Edits to a minibinder against a xylose isomerase-like TIM barrel domain-containing protein from Acidobacteriota bacterium

Target sequence: MKRKIYAAYHTHTQGSMTAFDQAFALSRGNMANVDFGHYVAAGNIGGSPMQFLQKYHDRIASFHLKDRTTAEHCALNLPWGTGETPIKEILQLVKKNKWKIPATIELEYDIPEGSDAVKEVRNCLEYCRRALTGKSTTTESRQA

Starting binder sequence: MKFLILSSKEDDDDDDDDEKKKEMKRAMKLLEKILKIDVGNVKGPGKIFIIGVDDESLEEAKEKLKKKFPNVSVEVVDV

Predicted starting complex, target first:
Amino acid sequence: MKRKIYAAYHTHTQGSMTAFDQAFALSRGNMANVDFGHYVAAGNIGGSPMQFLQKYHDRIASFHLKDRTTAEHCALNLPWGTGETPIKEILQLVKKNKWKIPATIELEYDIPEGSDAVKEVRNCLEYCRRALTGKSTTTESRQA
Amino acid sequence: MKFLILSSKEDDDDDDDDEKKKEMKRAMKLLEKILKIDVGNVKGPGKIFIIGVDDESLEEAKEKLKKKFPNVSVEVVDV
């Protein structure tokens, strides 16, 4: 058996620190596809998204980004920067350590009146760009 | 550091959405093959944003996707 097999049982719970441990123990080729928004919405069980990322970065094949709140705060999907998912910190940690982990934006929050999906993806991209490029930029200039 | 952005071309007034969805799925599969990643199941408007891959691989993916999928927007953005 020469193929890598991801433990991409993405239909299972992704919201705990140990959710992938059994799959990881079965084979070094098993990898996680992690949605950090779902991780937060499940309640940060066993540890934070940052703790998961720091411990398992070598086992993450990709991660998905959306800004959610915890279950105690109704597990909402929100415009980025207004929820409880540490998107900025995740991106900064990946950049700082030069980890090669693909990420995808999932646009799942309700589109604000006067906007559309293209504008909202661009807002998410701008959020990512600010997180990755600089400390000299404040959040005051994020949306025009 | 560079990001690759994959999206359908902006125009949501066509009833041809099935063809655009099929083209987008094919583009995603090719992207996964070129970059050797698993993008997973992307929900919502179909925007995909790839970070954490080396710049040369992102530019290669851009060129191949643009050549093969004319109705898919592919950008590589430098940050």

All structures and binding effects described here are computed, and none has been measured.

1. The combination F3W, I37P, V39A and K43A is worth a look, because it is predicted to impair binding. In the starting design, the first baseline, binder F3 rests against target L132, I37 against target P102, and V39 makes a backbone hydrogen bond to target H64. The variant cannot be placed reliably, so no single edit can be blamed.

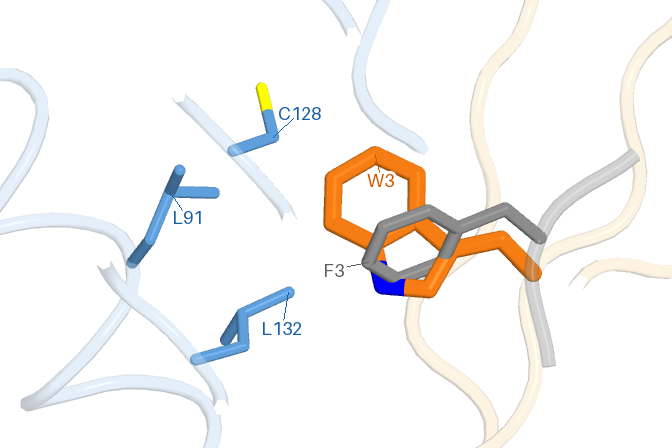
F3W near target L91, C128 and L132, with the old side chain gray, the new one orange and target residues blue. Throughout, dashed lines are the polar contacts of just the one model drawn; only those that persist from model to model count as bonds in the text.

2. After K43R, the predicted affinity is about the same. The binder's loop lysine only grazes target E106, L107 and E108, whereas arginine forms a salt bridge with E108. The binder shifts and its V79 leaves target R129, which may offset the new pairing.

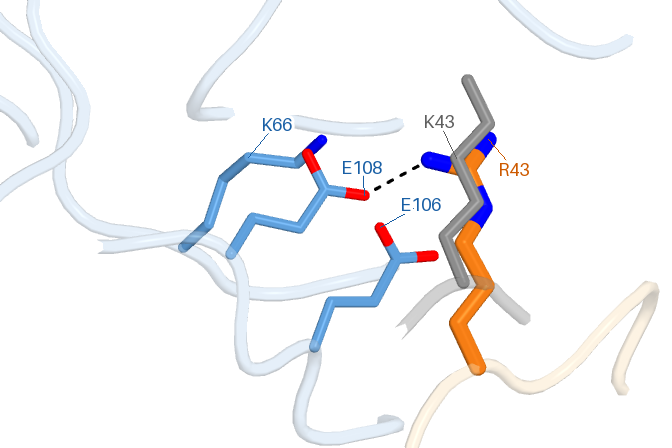
K43R near target K66, E106 and E108.

3. Compared with the baseline, the binder carrying K47L shows essentially no change in predicted affinity. Both residues lean from a binder loop onto helical target V121, suggesting that lysine's hydrocarbon stem serves as well as leucine.

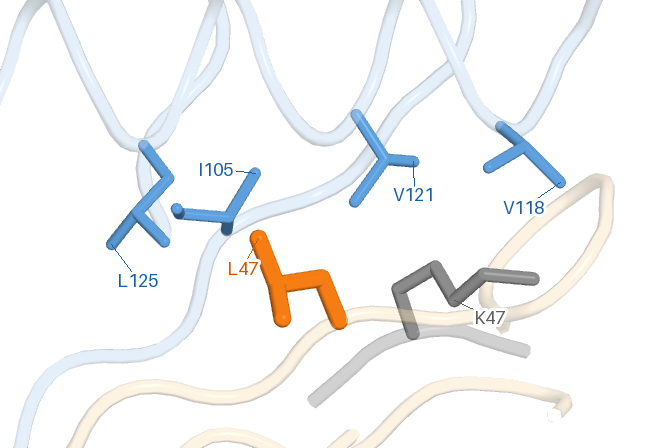
K47L near target I105, V118, V121 and L125.

4. Once F3A, E10S, G40N and F49M are made, the binder is expected to grip about as tightly as the baseline. Alanine gives up the contact with target L132, while M49, in the second strand, keeps target I105 and C128 and adds L125. Binder I51 gains a backbone hydrogen bond with target A103; S10 and N40 offer little contact. Gains and losses may cancel.

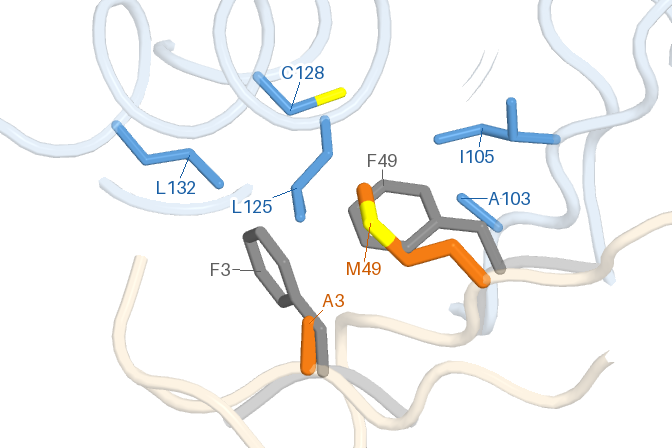
F49M and F3A near target I105, L125, C128 and L132.

5. In this binder, M1R, D38Q, P45W and V79A together reduce predicted binding. They replace residues touching target K95, N33, A117 and R129, respectively, including a hydrogen bond from binder D38 to N33. No dependable placement emerges to show which change matters.

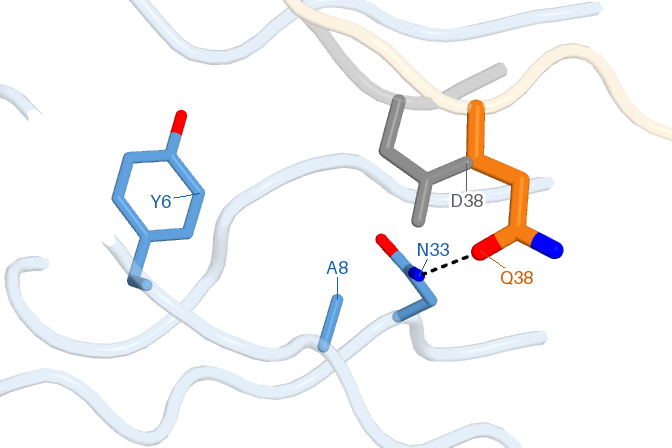
D38Q near target Y6, A8 and N33.

6. It seems that V39L, placed in the baseline, is favorable to predicted binding. Leucine preserves the loop's backbone hydrogen bond to target H64 and reaches target P102. The binder shifts: its F3 trades target L132 for I105, and its I50 pairs backbone to backbone with I105. That strand pairing may matter more than leucine's own new contact. This variant becomes the baseline.

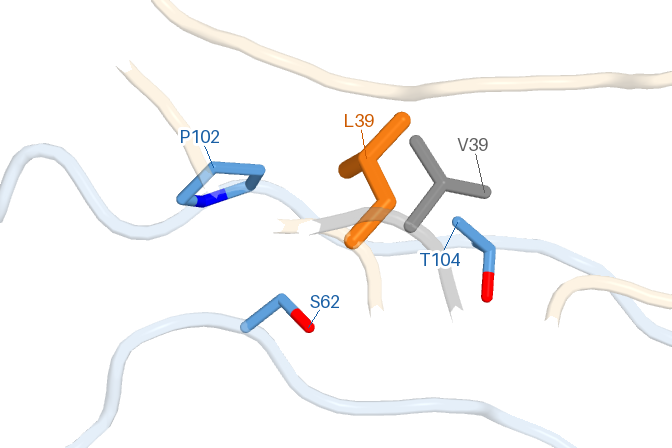
V39L near target S62, P102 and T104.

7. The set L39M, G40E, I48Y and D54E deserves attention, because it weakens modelled binding. Neither M39 nor E40 holds the target steadily, and binder D38 loses its backbone bond to target S62. Y48 still meets target V118, but E54 lacks the former backbone bond to target K100. A loosened loop is a plausible cause.

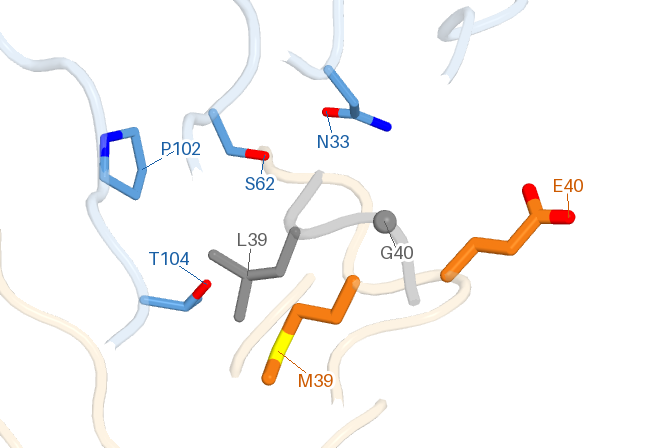
L39M and G40E near target N33, S62, P102 and T104.

8. After K36L, I37S, L39Y and G40N, the predicted affinity is far lower. All lie in one binder loop, where I37 and L39 present nonpolar side chains to target P102. A small polar serine and a bulky tyrosine may suit that spot poorly, though the variant's position is too uncertain to tell.

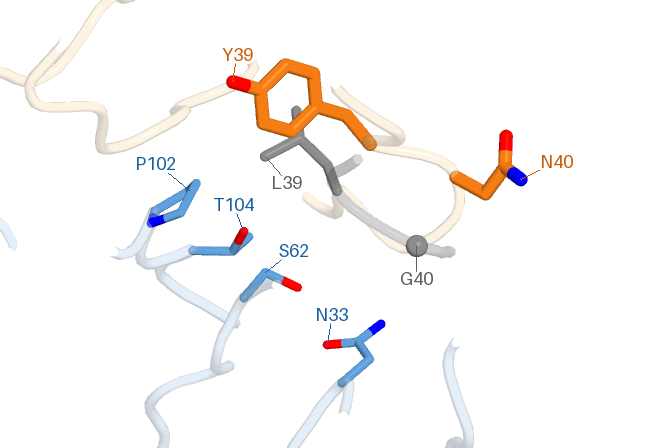
L39Y and G40N near target N33, S62, P102 and T104.

9. Relative to the baseline, the binder carrying I50A shows a gain in predicted affinity. Alanine keeps the backbone pairing with target I105 and touches target L125 instead of V121. Binder K43 gains a backbone bond to target E106, and E75 a salt bridge with target R122, although L39 leaves target P102. A smaller side chain may let the strand seat more comfortably. The edit is carried forward.

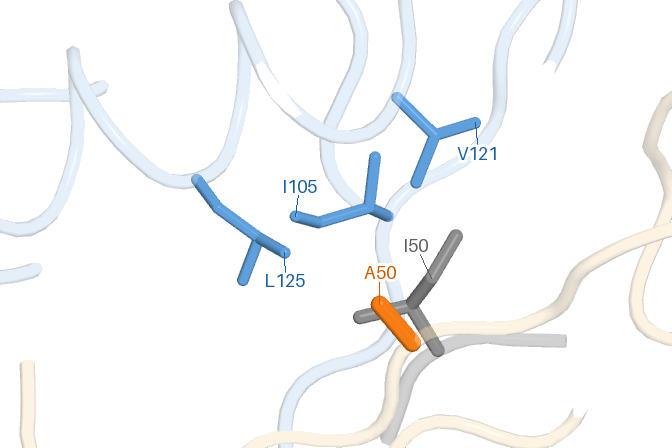
I50A near target I105, V121 and L125.

10. With F3W, I5V, G52D and E75F, the binder is expected to grip far more loosely than the baseline, and it finds no clear placement. Binder F3 and I5 had covered the nonpolar patch around target L125. G52D brings a charge to a strand position paired with target A103, and E75F removes the partner of target R122; any of these could be costly.

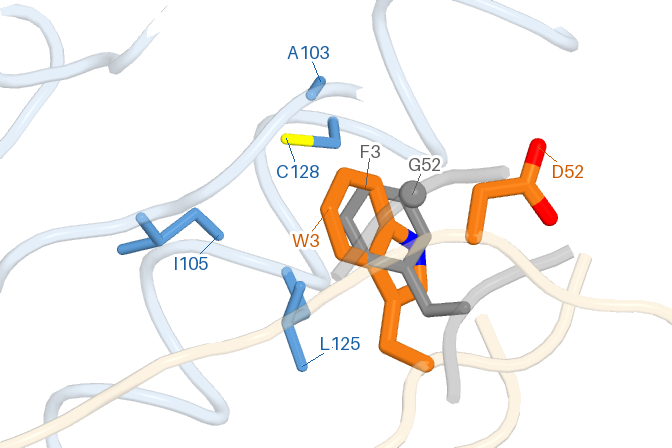
F3W and G52D near target A103, I105, L125 and C128.

11. Together, F3M, D38I, K43L and D54G sharply reduce predicted binding. Isoleucine cannot reproduce the side-chain hydrogen bond from binder D38 to target N33, nor glycine the salt bridge from binder D54 to target K100. These are only candidate causes, since the complex is not reliably modelled.

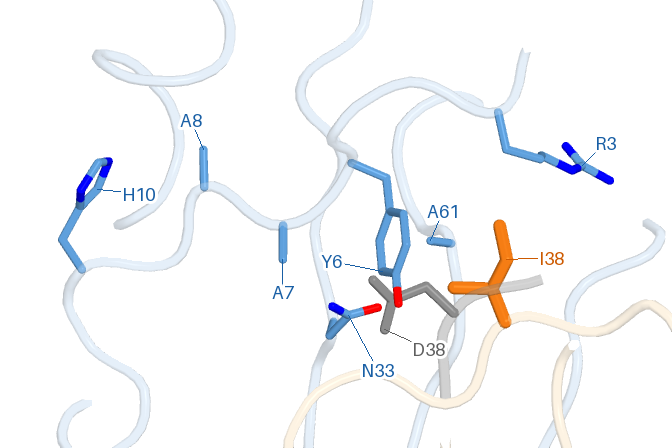
D38I near target A8, H10, N33 and A61.

12. It appears that F3M, A50E, D54G and V79A are jointly very unfavorable to predicted binding. Binder A50 faces target I105 and L125, a greasy setting where glutamate would probably be ill at ease, and V79A shortens a residue touching target C128 and R129. No trustworthy structure separates these effects.

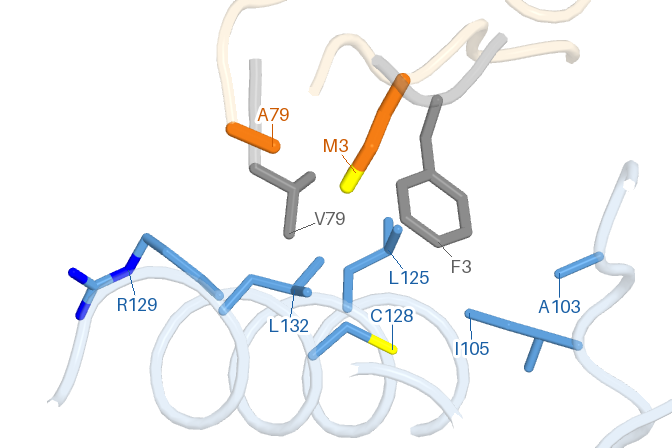
F3M and V79A, laid onto the earlier pose, near target I105, L125, C128 and R129.

13. The group D38L, I48Y, D54E and E75D merits a look, because it greatly impairs predicted binding. Binder position 38 loses its polar group beside target N33, tyrosine adds bulk by target V118 and V121, and the acids paired with target K100 and R122 change length. Preserving those charges is not enough here, and the binding geometry remains unresolved.

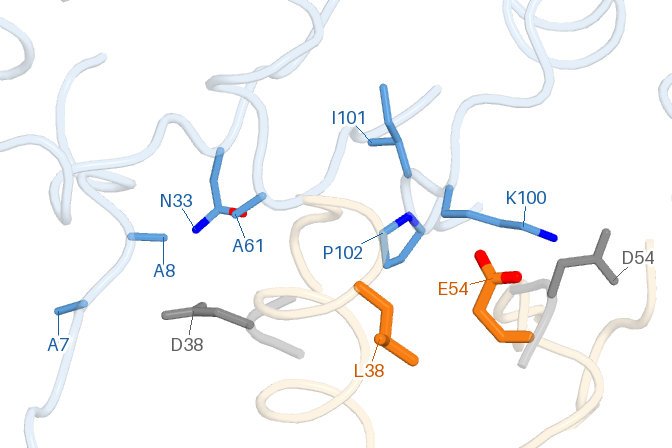
D38L and D54E, laid onto the earlier pose, near target N33, A61, K100 and P102.

14. After L39P, the predicted affinity is lower. Leucine's backbone bonds to target S62 and H64 disappear, and the binder shifts, its D38, V42 and K43 losing contacts with target S62, T104 and E106, respectively. Proline has no amide hydrogen and restricts the backbone, which probably unseats the loop.

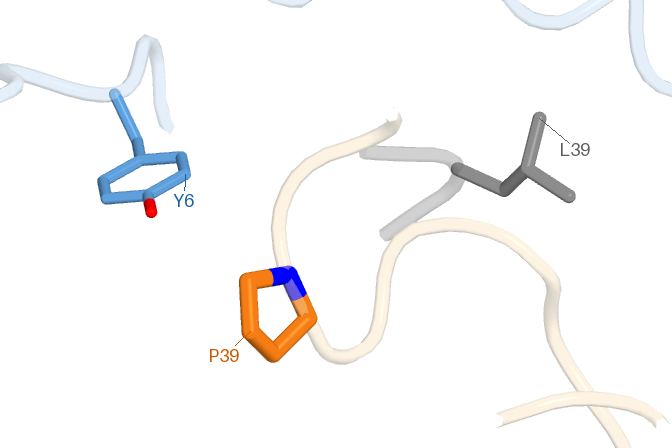
L39P near target Y6, with the old binder laid onto the new pose.

15. Against the baseline, the binder carrying I5F, I37E, L39Q and I51V shows a large loss of predicted affinity. Nonpolar loop residues near target P102 become polar, the residue against target L125 grows, and the one skimming target T104 shrinks. The model cannot settle on an arrangement, leaving the cause open.

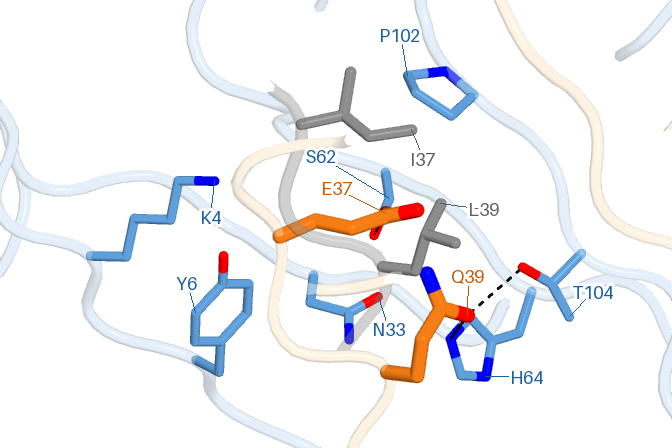
L39Q and I37E near target N33, S62, H64 and P102.

16. Once S7M, D38N, G52L and V77E are made, the binder is expected to grip far more tightly than the baseline. M7 reaches target V118 and E77 forms salt bridges with target R122 and R129, where neither predecessor had a steady contact. L52 retains the backbone pairing with target A103 and adds a side chain against target L132. N38 touches the target's I5 and makes backbone bonds to target N33 and S62. Added nonpolar cover and complementary charge plausibly help, but no edit is isolated. All four enter the baseline.

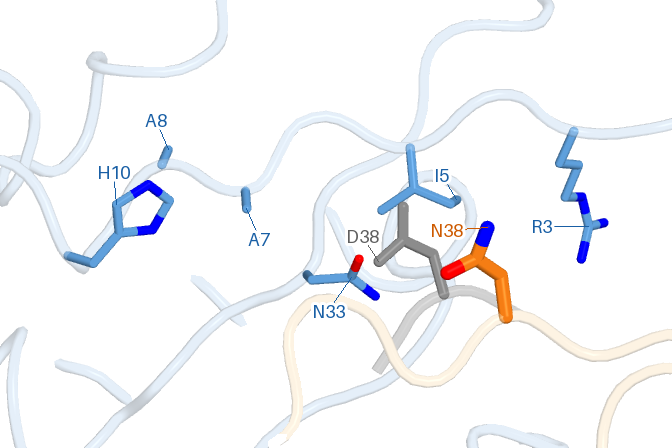
D38N near target R3, I5, A8 and N33.

17. In this binder, S73E does not appreciably alter predicted binding. Neither residue, in the binder's third strand, engages the target steadily, so the added charge presumably has no partner. The baseline stands.

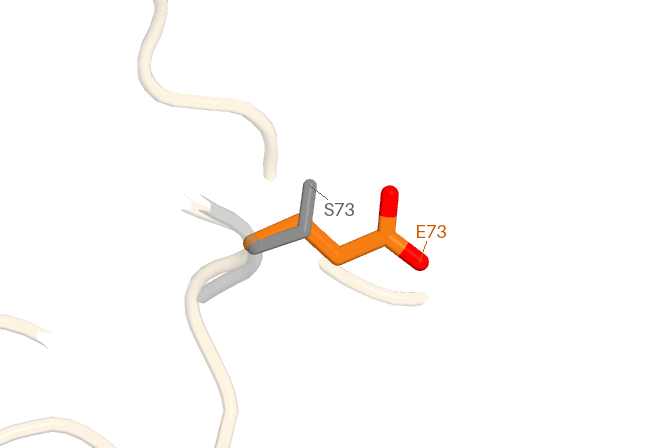
S73E, with no target residue close enough to be drawn.

18. It seems that I51M is of little consequence for predicted binding. Methionine keeps this strand position against target T104 and extends to target P102, but binder M1 and L52 both leave target L132. Contacts appear to be redistributed without net benefit, and isoleucine stays.

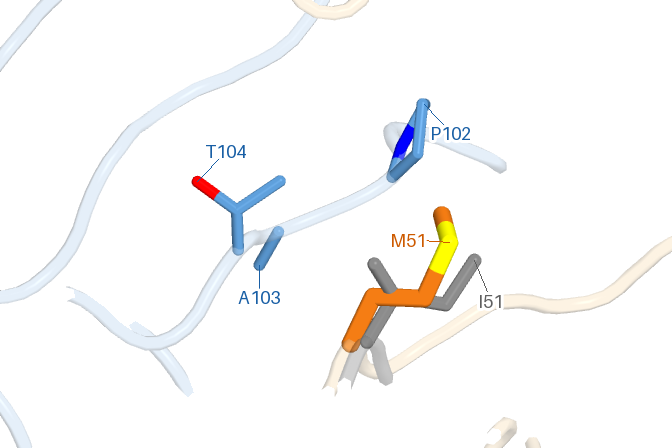
I51M near target P102, A103 and T104.

19. V79Y is worth examining, because it is predicted to weaken binding. At the binder's C-terminus, tyrosine keeps valine's contacts with target R129 and L132, adds L125 and hydrogen-bonds to R129. Elsewhere some contacts form, while binder F3, K47 and F49 lose target R129, V118 and T104, respectively. The ring may displace its neighbors, but the contacts do not clearly explain the result.

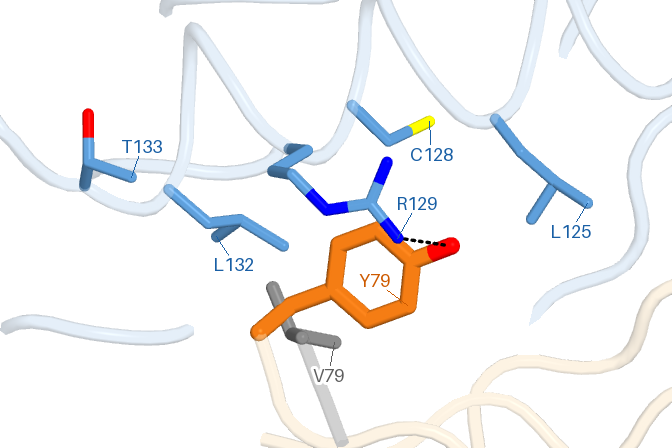
V79Y near target L125, C128, R129 and L132.

The best design overall is variant 16, which carries S7M, D38N, V39L, I50A, G52L and V77E. Its interface is modelled with confidence, and it is predicted to bind far better than the starting design.

Final binder sequence: MKFLILMSKEDDDDDDDDEKKKEMKRAMKLLEKILKINLGNVKGPGKIFAILVDDESLEEAKEKLKKKFPNVSVEVEDV

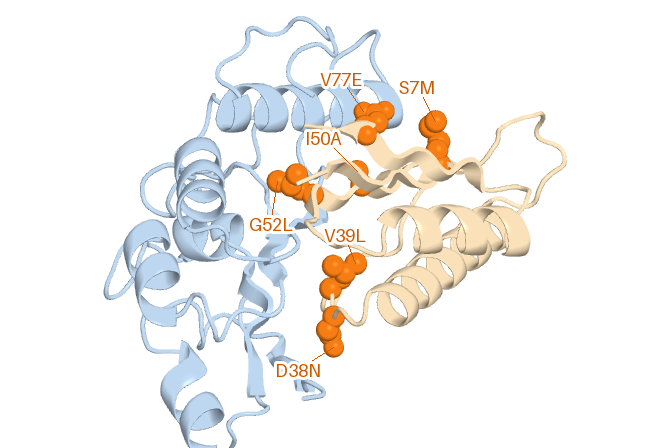
The whole final complex, with the target pale blue, the binder pale orange and side chains that differ from the start as orange spheres.

The predictions favor a binder strand that pairs with the target's A103 and I105 through binder positions 52 and 50. Alanine is preferred to isoleucine at 50, while 52 accommodates a leucine reaching target L132. Nonpolar residues at binder positions 3, 5, 7, 48 and 79 cover the target's helical face from V118 to L132, and glutamate at 77 complements its R122 and R129. In the binder's loop, the favored arrangement is isoleucine at 37 and leucine at 39 against target P102, with a small polar residue at 38 and backbone bonds to target N33, S62 and H64. The support for positions 7, 38, 52 and 77 comes from their joint change.

The predictions argue against proline at binder position 39 and tyrosine at 79. Less certainly, because the edits came in groups, they discourage acids at 50 and 52, tryptophan at 3, nonpolar residues at 38 and polar ones at 37. The single edits tried at 43, 47, 51 and 73 make little predicted difference.